# Fitting an antibody to a Vibrio AlpA family protein

How can an antibody grip a surface where greasy side chains, charges and exposed backbone lie side by side? Burying carbon is favorable, but buried polar groups need partners to replace the water they lose. The target here is an AlpA family phage regulatory protein from Vibrio, and the binder is an antibody Fv. Nothing is measured: every structure and every effect on binding is a model's prediction.

Target: MHTLVNKPFDRLLTVKEVSAIMGRSPKTLWRWWKVEKRFPVPIKSRNRALGWRESQIEHFLSQHSSD

Starting binder: VH: QVQLPESGPRLVKPSETLSLTCSVSGESISNDYNYWTWIRQHPGKGLEWIGNIHYSGKTNYSPSLKTRLTISIDTSKNQFYLRLNSATAADTAVYYCARYNSRLGYLGGGDDGLDVWGQGTTVTVSS VL: DIVMTQSPLSLPVTPGEPASISCRSSQSLLYLFGFSYLDWYLQKPGQSPQLLIYLASNRASGVPDRFSGSGSGTYFTLKISRVEAEDVGVYYCMQSLFAPVTFGQGTKVEIK

Computed backbone of the complex, before any changes:
Amino acid sequence: MHTLVNKPFDRLLTVKEVSAIMGRSPKTLWRWWKVEKRFPVPIKSRNRALGWRESQIEHFLSQHSSD
Amino acid sequence: QVQLPESGPRLVKPSETLSLTCSVSGESISNDYNYWTWIRQHPGKGLEWIGNIHYSGKTNYSPSLKTRLTISIDTSKNQFYLRLNSATAADTAVYYCARYNSRLGYLGGGDDGLDVWGQGTTVTVSS
Amino acid sequence: DIVMTQSPLSLPVTPGEPASISCRSSQSLLYLFGFSYLDWYLQKPGQSPQLLIYLASNRASGVPDRFSGSGSGTYFTLKISRVEAEDVGVYYCMQSLFAPVTFGQGTKVEIK
Repeated sequence: MHTLVNKPFDRLLTVKEVSAIMGRSPKTLWRWWKVEKRFPVPIKSRNRALGWRESQIEHFLSQHSSD
Repeated sequence: QVQLPESGPRLVKPSETLSLTCSVSGESISNDYNYWTWIRQHPGKGLEWIGNIHYSGKTNYSPSLKTRLTISIDTSKNQFYLRLNSATAADTAVYYCARYNSRLGYLGGGDDGLDVWGQGTTVTVSS
Repeated sequence: DIVMTQSPLSLPVTPGEPASISCRSSQSLLYLFGFSYLDWYLQKPGQSPQLLIYLASNRASGVPDRFSGSGSGTYFTLKISRVEAEDVGVYYCMQSLFAPVTFGQGTKVEIK
């Protein structure tokens, strides 16, 4: 059961960590985000993606849980 | 080297406002991955989380303190603040500021968790 | 609020021997794909707390490898493989998944 939590800290997950969570390569996540426009915008520094916040991934998963 | 000295009055009268400042040195307070945190420790007791603030202005407060509590940030001074209204003797404690690093896996991100703490400042609430 | 229960609360140890501290949460700290949001901190006498272990099992920078953390969900253990005199103090577990953030009561480790 997917449970929403009121988190005191919204952790920033690396691209590697999100790749493991999603079971998808970083290249696939890039395609989902940039080309298909169906993945959250990553946190970036100098146009390099750093990763995503846990809340972004939780929200994405909750919107697609009926699939 | 990041340091987080706490400052403010050491004696507060009952019903007055407890006000503390945490001065962040060695890095900018304006970053996406740090949560600037207040924690206190009552005499002879354990640690109690008060709340935090992100540089964006987002706050999280302990529910037991929320009605009396304001945490704020001034990025131009590289400082964040604790205000606790209507002080009572139960607010007597050592107050710490601390940095919660939300891990990035990016170079220079540090350890996840409360990885830097101030030295603590004792505040006594007494007549 | 999530209650964090440490055991034992007082732990006298002989230098060179192992020590173990347990921490139990009133709710699972397991979230998003295997992360358990449990940290361990040491407060040495007269000092501020310092981070030892984050996310149940990761040693913070500069922490000796005689410290290890394990566990998941609701039950966690901090182990010191060979206690040294510098390891005395109060050990706290902390959960960071649910607001408010809560700490265990502390375990006072002292040399007997």

Numbering runs sequentially along each chain. Each round is built on, and compared with, the best design so far.

## Around the target's Pro8 loop

Problem 1. Heavy-chain Asn60 lies against target Pro8 and hydrogen-bonds to its backbone. Light-chain Tyr37 contacts target Arg11 and hydrogen-bonds to Glu54. True or false: heavy-chain Asn60Tyr + light-chain Tyr37Lys would favor binding.

Solution. False; binding is predicted to suffer. No reliable complex emerges, and neither substitution can be singled out.

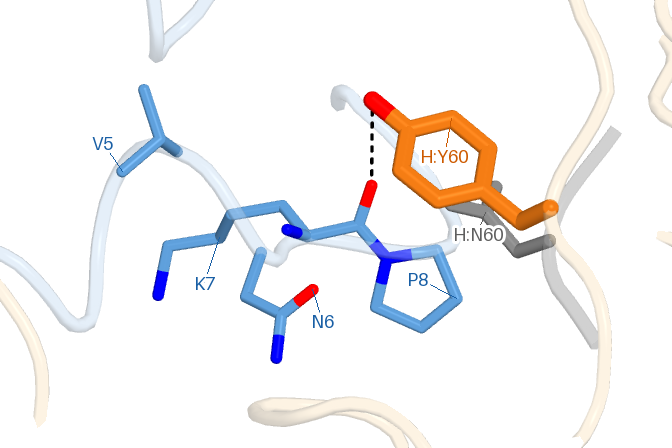
Heavy-chain Asn60Tyr beside target Val5, Asn6, Lys7 and Pro8, with the old side chain gray, the new one orange and target residues blue. Only one of the repeated predictions is pictured each time, with dashes for its possible hydrogen bonds; the discussion ignores those that don't recur across predictions.

Problem 2. Heavy-chain Arg103 only grazes target Leu12, Leu13 and Glu17. What would you anticipate from heavy-chain Arg103Ile + light-chain Tyr37Phe, which removes the hydroxyl facing target Glu54?

Solution. A predicted decline, with an uncertain binding geometry. Both Tyr37 replacements remove that hydroxyl, suggesting it matters, though neither is tested alone.

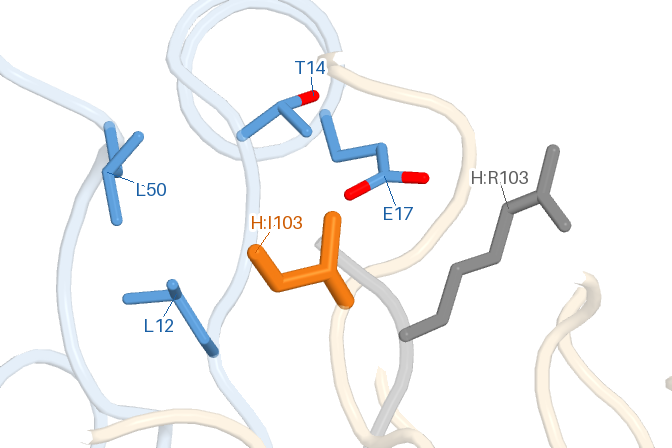
Heavy-chain Arg103Ile near target Leu12, Thr14, Glu17 and Leu50.

Problem 3. Heavy-chain Tyr35 rests on target Phe9 and Asp10, hydrogen-bonding to the latter's backbone. Would you expect Tyr35Leu to help?

Solution. No, it should hinder engagement. The model cannot place the binder confidently, so the contacts offer no explanation.

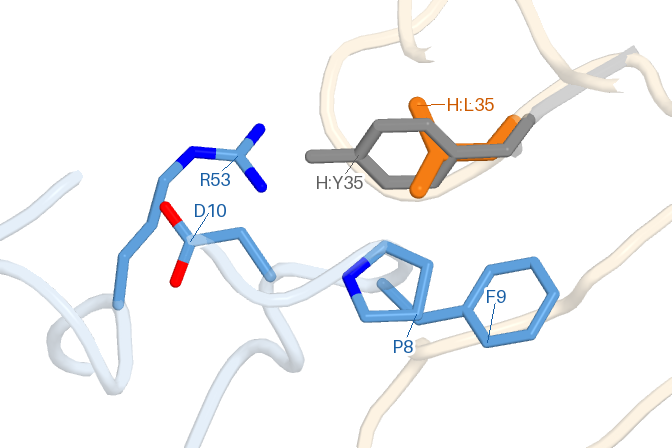
Heavy-chain Tyr35Leu near target Pro8, Phe9, Asp10 and Arg53.

Problem 4. Heavy-chain Asp32 hydrogen-bonds through its backbone to target Arg53. True or false: Asp32Ala would favor binding.

Solution. False; predicted binding is about the same. The bond survives, presumably because it needs no particular side chain.

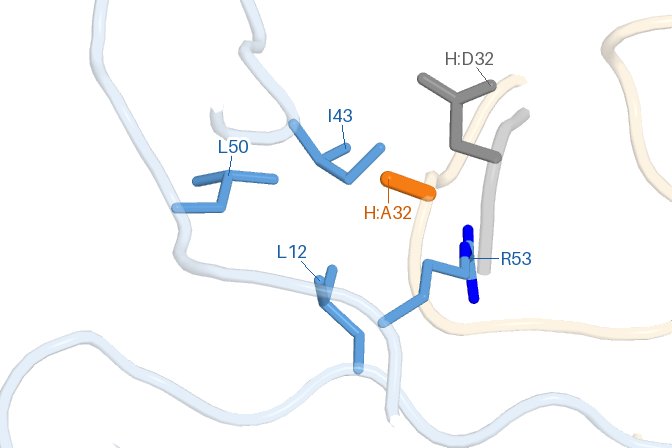
Heavy-chain Asp32Ala near target Leu12, Ile43, Leu50 and Arg53.

Problem 5. Light-chain Ser96 touches target Phe9, while heavy-chain Arg103 skims target Leu12, Leu13 and Glu17. What would you anticipate from heavy-chain Arg103Lys + light-chain Ser96Tyr?

Solution. Essentially no predicted change. The tyrosine still meets target Phe9, and the lysine finds no steady partner, so the added bulk apparently buys little.

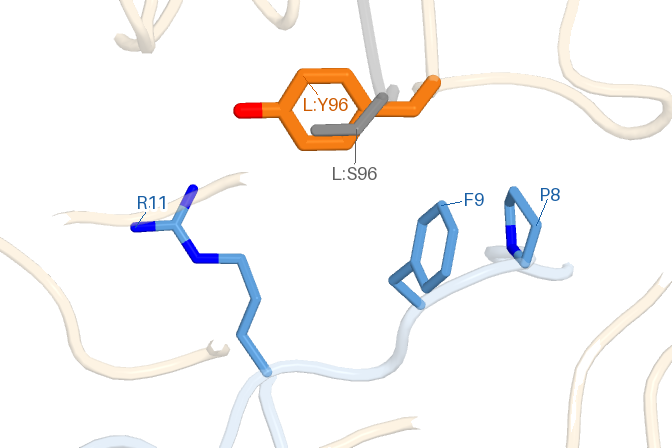
Light-chain Ser96Tyr near target Pro8, Phe9 and Arg11.

Problem 6. Light-chain Val101 nestles against target Pro8 and Phe9. Would you expect Val101Met to help?

Solution. No, it should hinder engagement. No dependable pose results; the longer side chain may crowd a snug spot.

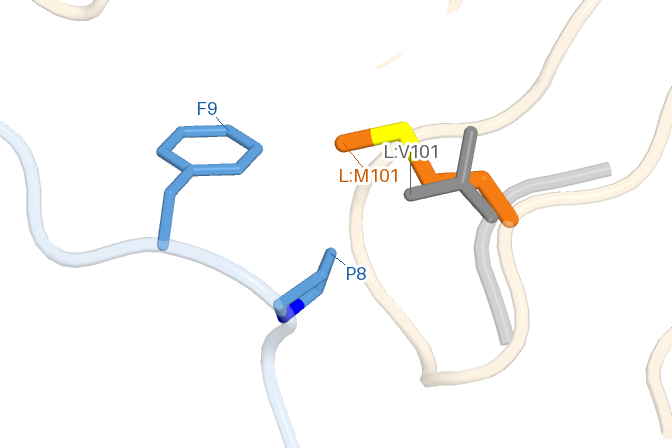
Light-chain Val101Met beside target Pro8 and Phe9.

Problem 7. Heavy-chain Asp32 bonds to target Arg53, and heavy-chain Tyr35 covers target Phe9 and Asp10. True or false: heavy-chain Asp32Gly + Tyr35Gly would favor binding.

Solution. False; predicted binding hardly shifts. Heavy-chain Gly32 keeps the backbone bond, while Gly35 only brushes target Phe9. Light-chain Phe33 gains contact with target Leu13, Glu54 and Glu58, perhaps compensating. The ring at position 35 is thus dispensable in this pairing.

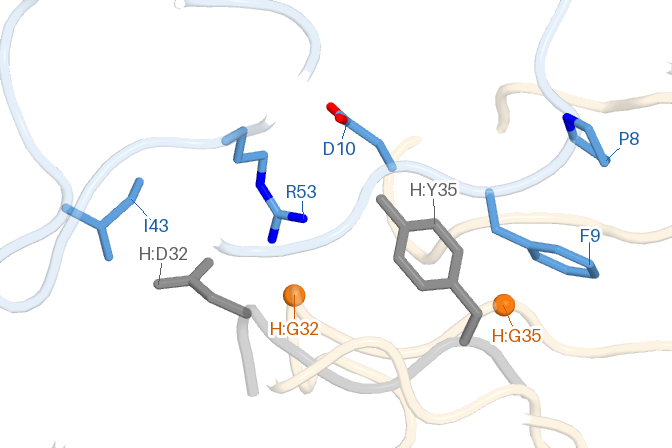
Heavy-chain Asp32Gly + Tyr35Gly near target Phe9, Asp10, Ile43 and Arg53.

## The helical patch and the neighboring loop

Problem 8. Light-chain Phe33 contacts target Ile21 and Leu61, and heavy-chain Asn60 holds target Pro8. What would you anticipate from heavy-chain Asn60Gln + light-chain Phe33Trp?

Solution. A predicted improvement, and both substitutions carry forward. The glutamine stays against target Pro8 without the backbone bond. The tryptophan spans target Leu13, Ile21, Glu54, Ile57 and Glu58. Its broader ring plausibly buries more hydrophobic surface, although credit belongs to the pair.

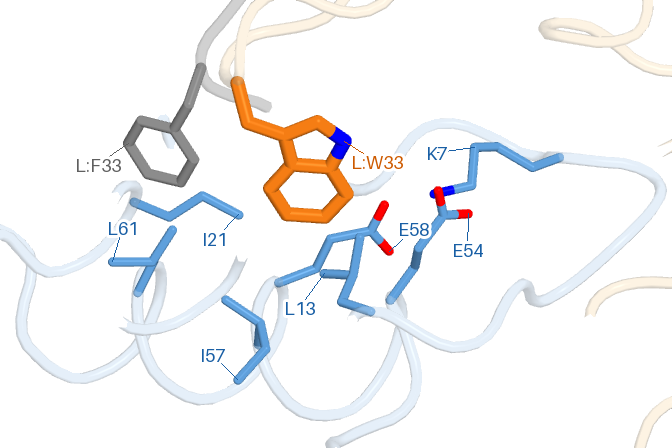
Light-chain Phe33Trp among target Leu13, Ile21, Glu54, Ile57, Glu58 and Leu61.

Problem 9. Heavy-chain Tyr35 lies on target Phe9 and bonds to the Asp10 backbone. Light-chain Ala99 shares a backbone hydrogen bond with target Asn6. Would you expect heavy-chain Tyr35Phe + light-chain Ala99Val to help?

Solution. Yes, it should help, and this becomes the best design so far. The phenylalanine gives up the hydrogen bond but covers target Phe9, Asp10 and Arg11. The valine keeps its backbone bond and adds packing against target Asn6 and Pro8. Together they seem to fit the loop more closely.

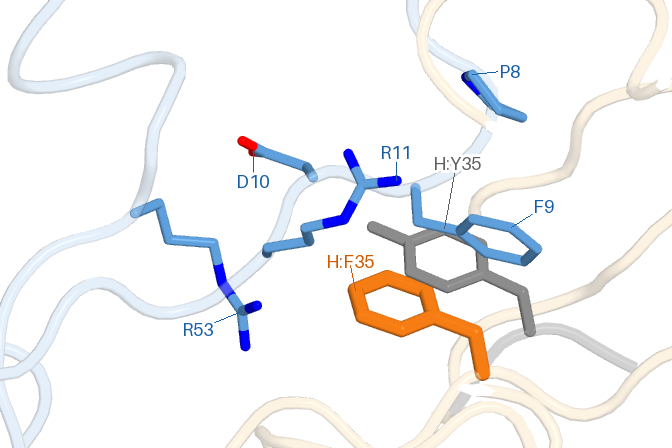
Heavy-chain Tyr35Phe near target Phe9, Asp10 and Arg11.

Problem 10. Heavy-chain Tyr33 grazes target Leu12 and Arg53. Heavy-chain Asn52 touches target Phe9 and hydrogen-bonds to the Pro8 backbone. True or false: heavy-chain Tyr33Trp + Asn52Ile would favor binding.

Solution. False; predicted binding weakens. The tryptophan remains peripheral, and the isoleucine touches target Phe9 but cannot supply the hydrogen bond. That loss may contribute, as may the loss of light-chain Ser96's bonds to target Arg11.

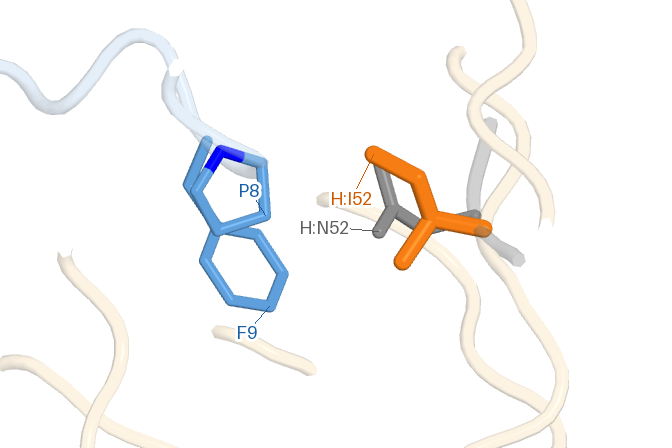
Heavy-chain Asn52Ile beside target Pro8 and Phe9.

Problem 11. Light-chain Trp33 covers the patch around target Ile21 and Ile57, and light-chain Val101 meets target Pro8 and Phe9. What would you anticipate from light-chain Trp33His + Val101Trp?

Solution. A steep predicted decline, without a trustworthy pose. Histidine offers less hydrophobic surface, and tryptophan may crowd position 101 as methionine seemed to. Either could be responsible.

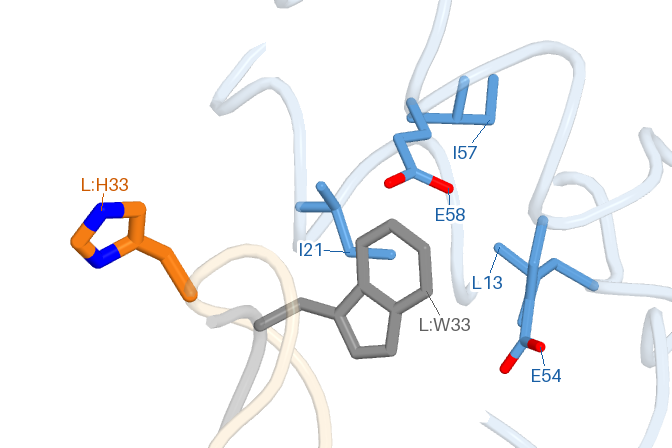
Light-chain Trp33His near target Leu13, Ile21, Glu54, Ile57 and Glu58.

Problem 12. Heavy-chain Asn52 bonds to the target's Pro8 backbone, and light-chain Phe35 leans on target Glu17. Would you expect heavy-chain Asn52Gln + light-chain Phe35Tyr to help?

Solution. No, it should hinder engagement severely. The glutamine merely brushes target Val5 and Asn6, and the tyrosine skims target Arg11. Both Asn52 replacements lose the Pro8 bond, hinting that amide and length both matter, but neither is isolated.

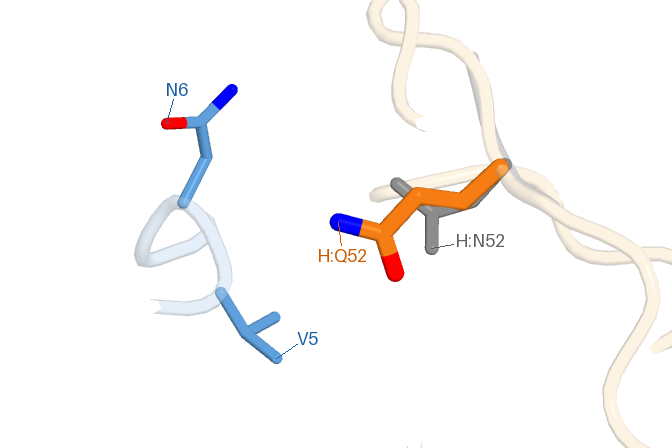
Heavy-chain Asn52Gln near target Val5 and Asn6, with the old binder overlaid on the new pose.

## The third heavy-chain loop and the interface rim

Problem 13. Heavy-chain Leu104 rests against target Leu50. True or false: Leu104Tyr would favor binding.

Solution. True, by prediction, and the substitution is kept. The tyrosine still contacts target Leu50. Heavy-chain Gly105 now forms backbone hydrogen bonds with target Val15 and Leu50, and heavy-chain Tyr106 reaches Val15. The ring probably helps by seating its neighbors.

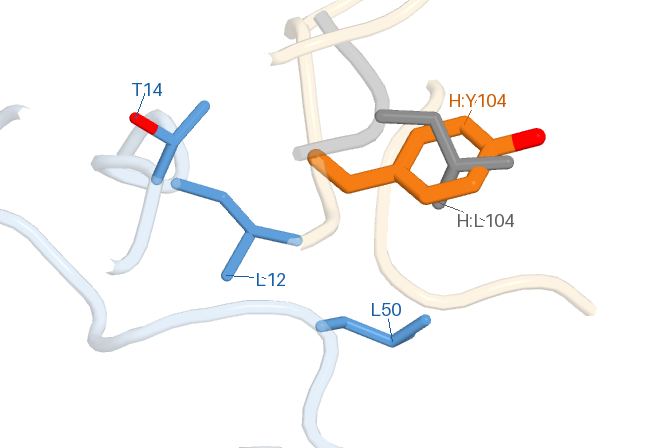
Heavy-chain Leu104Tyr near target Leu12, Thr14 and Leu50.

Problem 14. Heavy-chain Tyr106 lies against target Val15 and Pro26 and shares a backbone hydrogen bond with Lys16. What would you anticipate from Tyr106Thr?

Solution. A predicted decline. The threonine only grazes target Arg48, and heavy-chain Gly105 loses its bond to target Val15. The ring may be what anchors this loop.

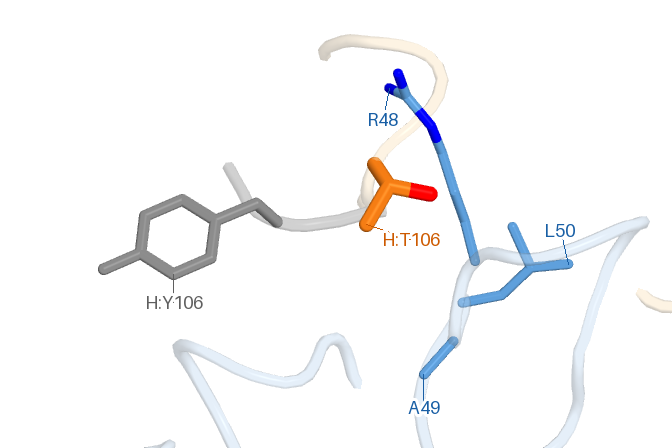
Heavy-chain Tyr106Thr near target Arg48, Ala49 and Leu50, with the old binder overlaid on the new pose.

Problem 15. Heavy-chain Tyr33 skims target Leu12 and Leu50, while light-chain Leu32 brushes target Met1 and Leu61. Would you expect heavy-chain Tyr33Ser + light-chain Leu32Lys to help?

Solution. No, it should hinder engagement. Both new residues remain marginal, yet light-chain Leu97 loses target Val5 and light-chain Val99 loses target Asn6. The effect may be indirect.

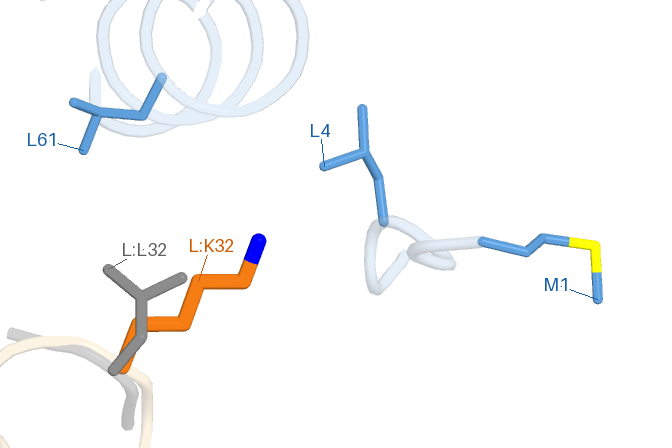
Light-chain Leu32Lys near target Met1, Leu4 and Leu61.

Problem 16. Light-chain Tyr31 touches and hydrogen-bonds to target Glu58, and light-chain Leu97 contacts target Val5 and Lys7. True or false: light-chain Tyr31Trp + Leu97Val would favor binding.

Solution. False; predicted binding falls sharply. The tryptophan keeps the bond and adds target Thr3 and Lys7, but the valine scarcely reaches the loop. Lost leucine packing is a plausible cause, though the pair cannot be separated.

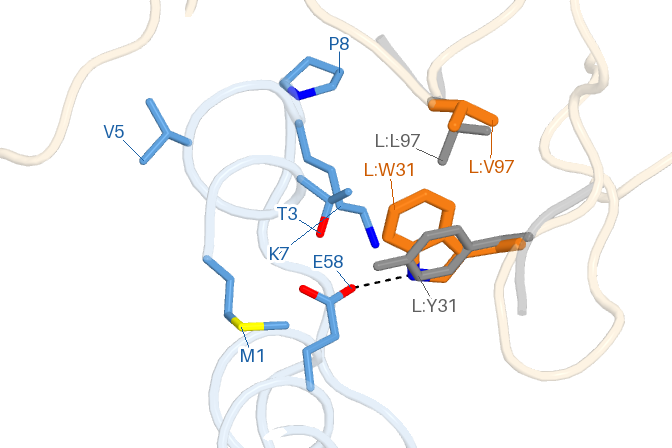
Light-chain Tyr31Trp + Leu97Val near target Thr3, Val5, Lys7, Pro8 and Glu58.

Problem 17. Heavy-chain Tyr106 sits against target Val15 and Pro26. What would you anticipate from Tyr106Leu?

Solution. A predicted decline. The leucine makes no lasting contact, and heavy-chain Gly105 loses its backbone bonds to the target. Since threonine also falls short, the tyrosine's shape seems to matter beyond hydrophobicity alone.

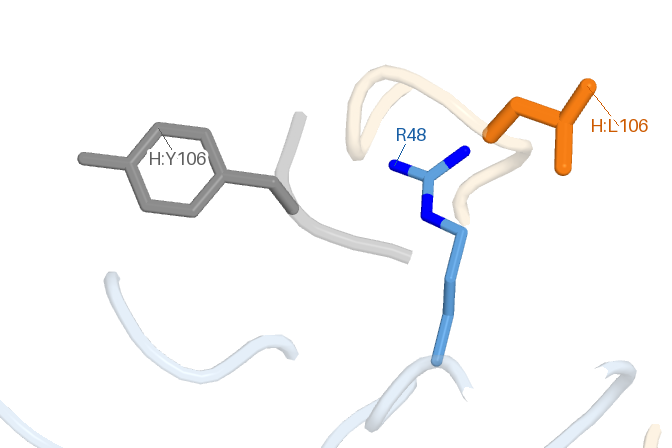
Heavy-chain Tyr106Leu near target Arg48, with the old binder overlaid on the new pose.

## What this target wants

The best design overall comes from round 13. It carries heavy-chain Tyr35Phe + Asn60Gln + Leu104Tyr and light-chain Phe33Trp + Ala99Val. It is predicted to bind far better than the start, with a confidently modelled interface.

Final binder: VH: QVQLPESGPRLVKPSETLSLTCSVSGESISNDYNFWTWIRQHPGKGLEWIGNIHYSGKTQYSPSLKTRLTISIDTSKNQFYLRLNSATAADTAVYYCARYNSRYGYLGGGDDGLDVWGQGTTVTVSS VL: DIVMTQSPLSLPVTPGEPASISCRSSQSLLYLWGFSYLDWYLQKPGQSPQLLIYLASNRASGVPDRFSGSGSGTYFTLKISRVEAEDVGVYYCMQSLFVPVTFGQGTKVEIK

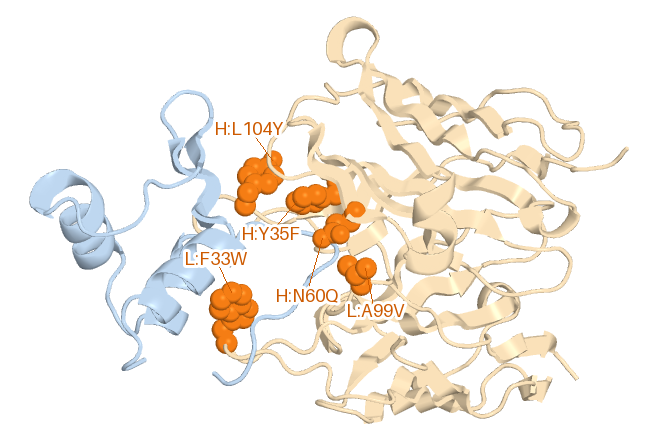
The final complex, with the target pale blue, the binder pale orange and side chains that differ from the start as orange spheres.

Along the target's loop from Val5 to Arg11, the predictions favor close nonpolar packing from heavy-chain Phe35 and light-chain Leu97, Val99 and Val101. Polar partners complete the fit: heavy-chain Asn52 and Gln60 bond to the loop's backbone, and light-chain Tyr31 and Tyr37 to target Glu58 and Glu54. Large aromatics suit the flanks, with light-chain Trp33 over target Ile21 and Ile57, heavy-chain Tyr104 on target Leu50, and heavy-chain Tyr106 on target Val15 and Pro26.

Single substitutions argue against leucine at heavy-chain 35, methionine at light-chain 101 and smaller residues at heavy-chain 106. Paired substitutions, less conclusively, argue against replacing heavy-chain Asn52 or light-chain Tyr37, or shrinking light-chain Trp33 or Leu97.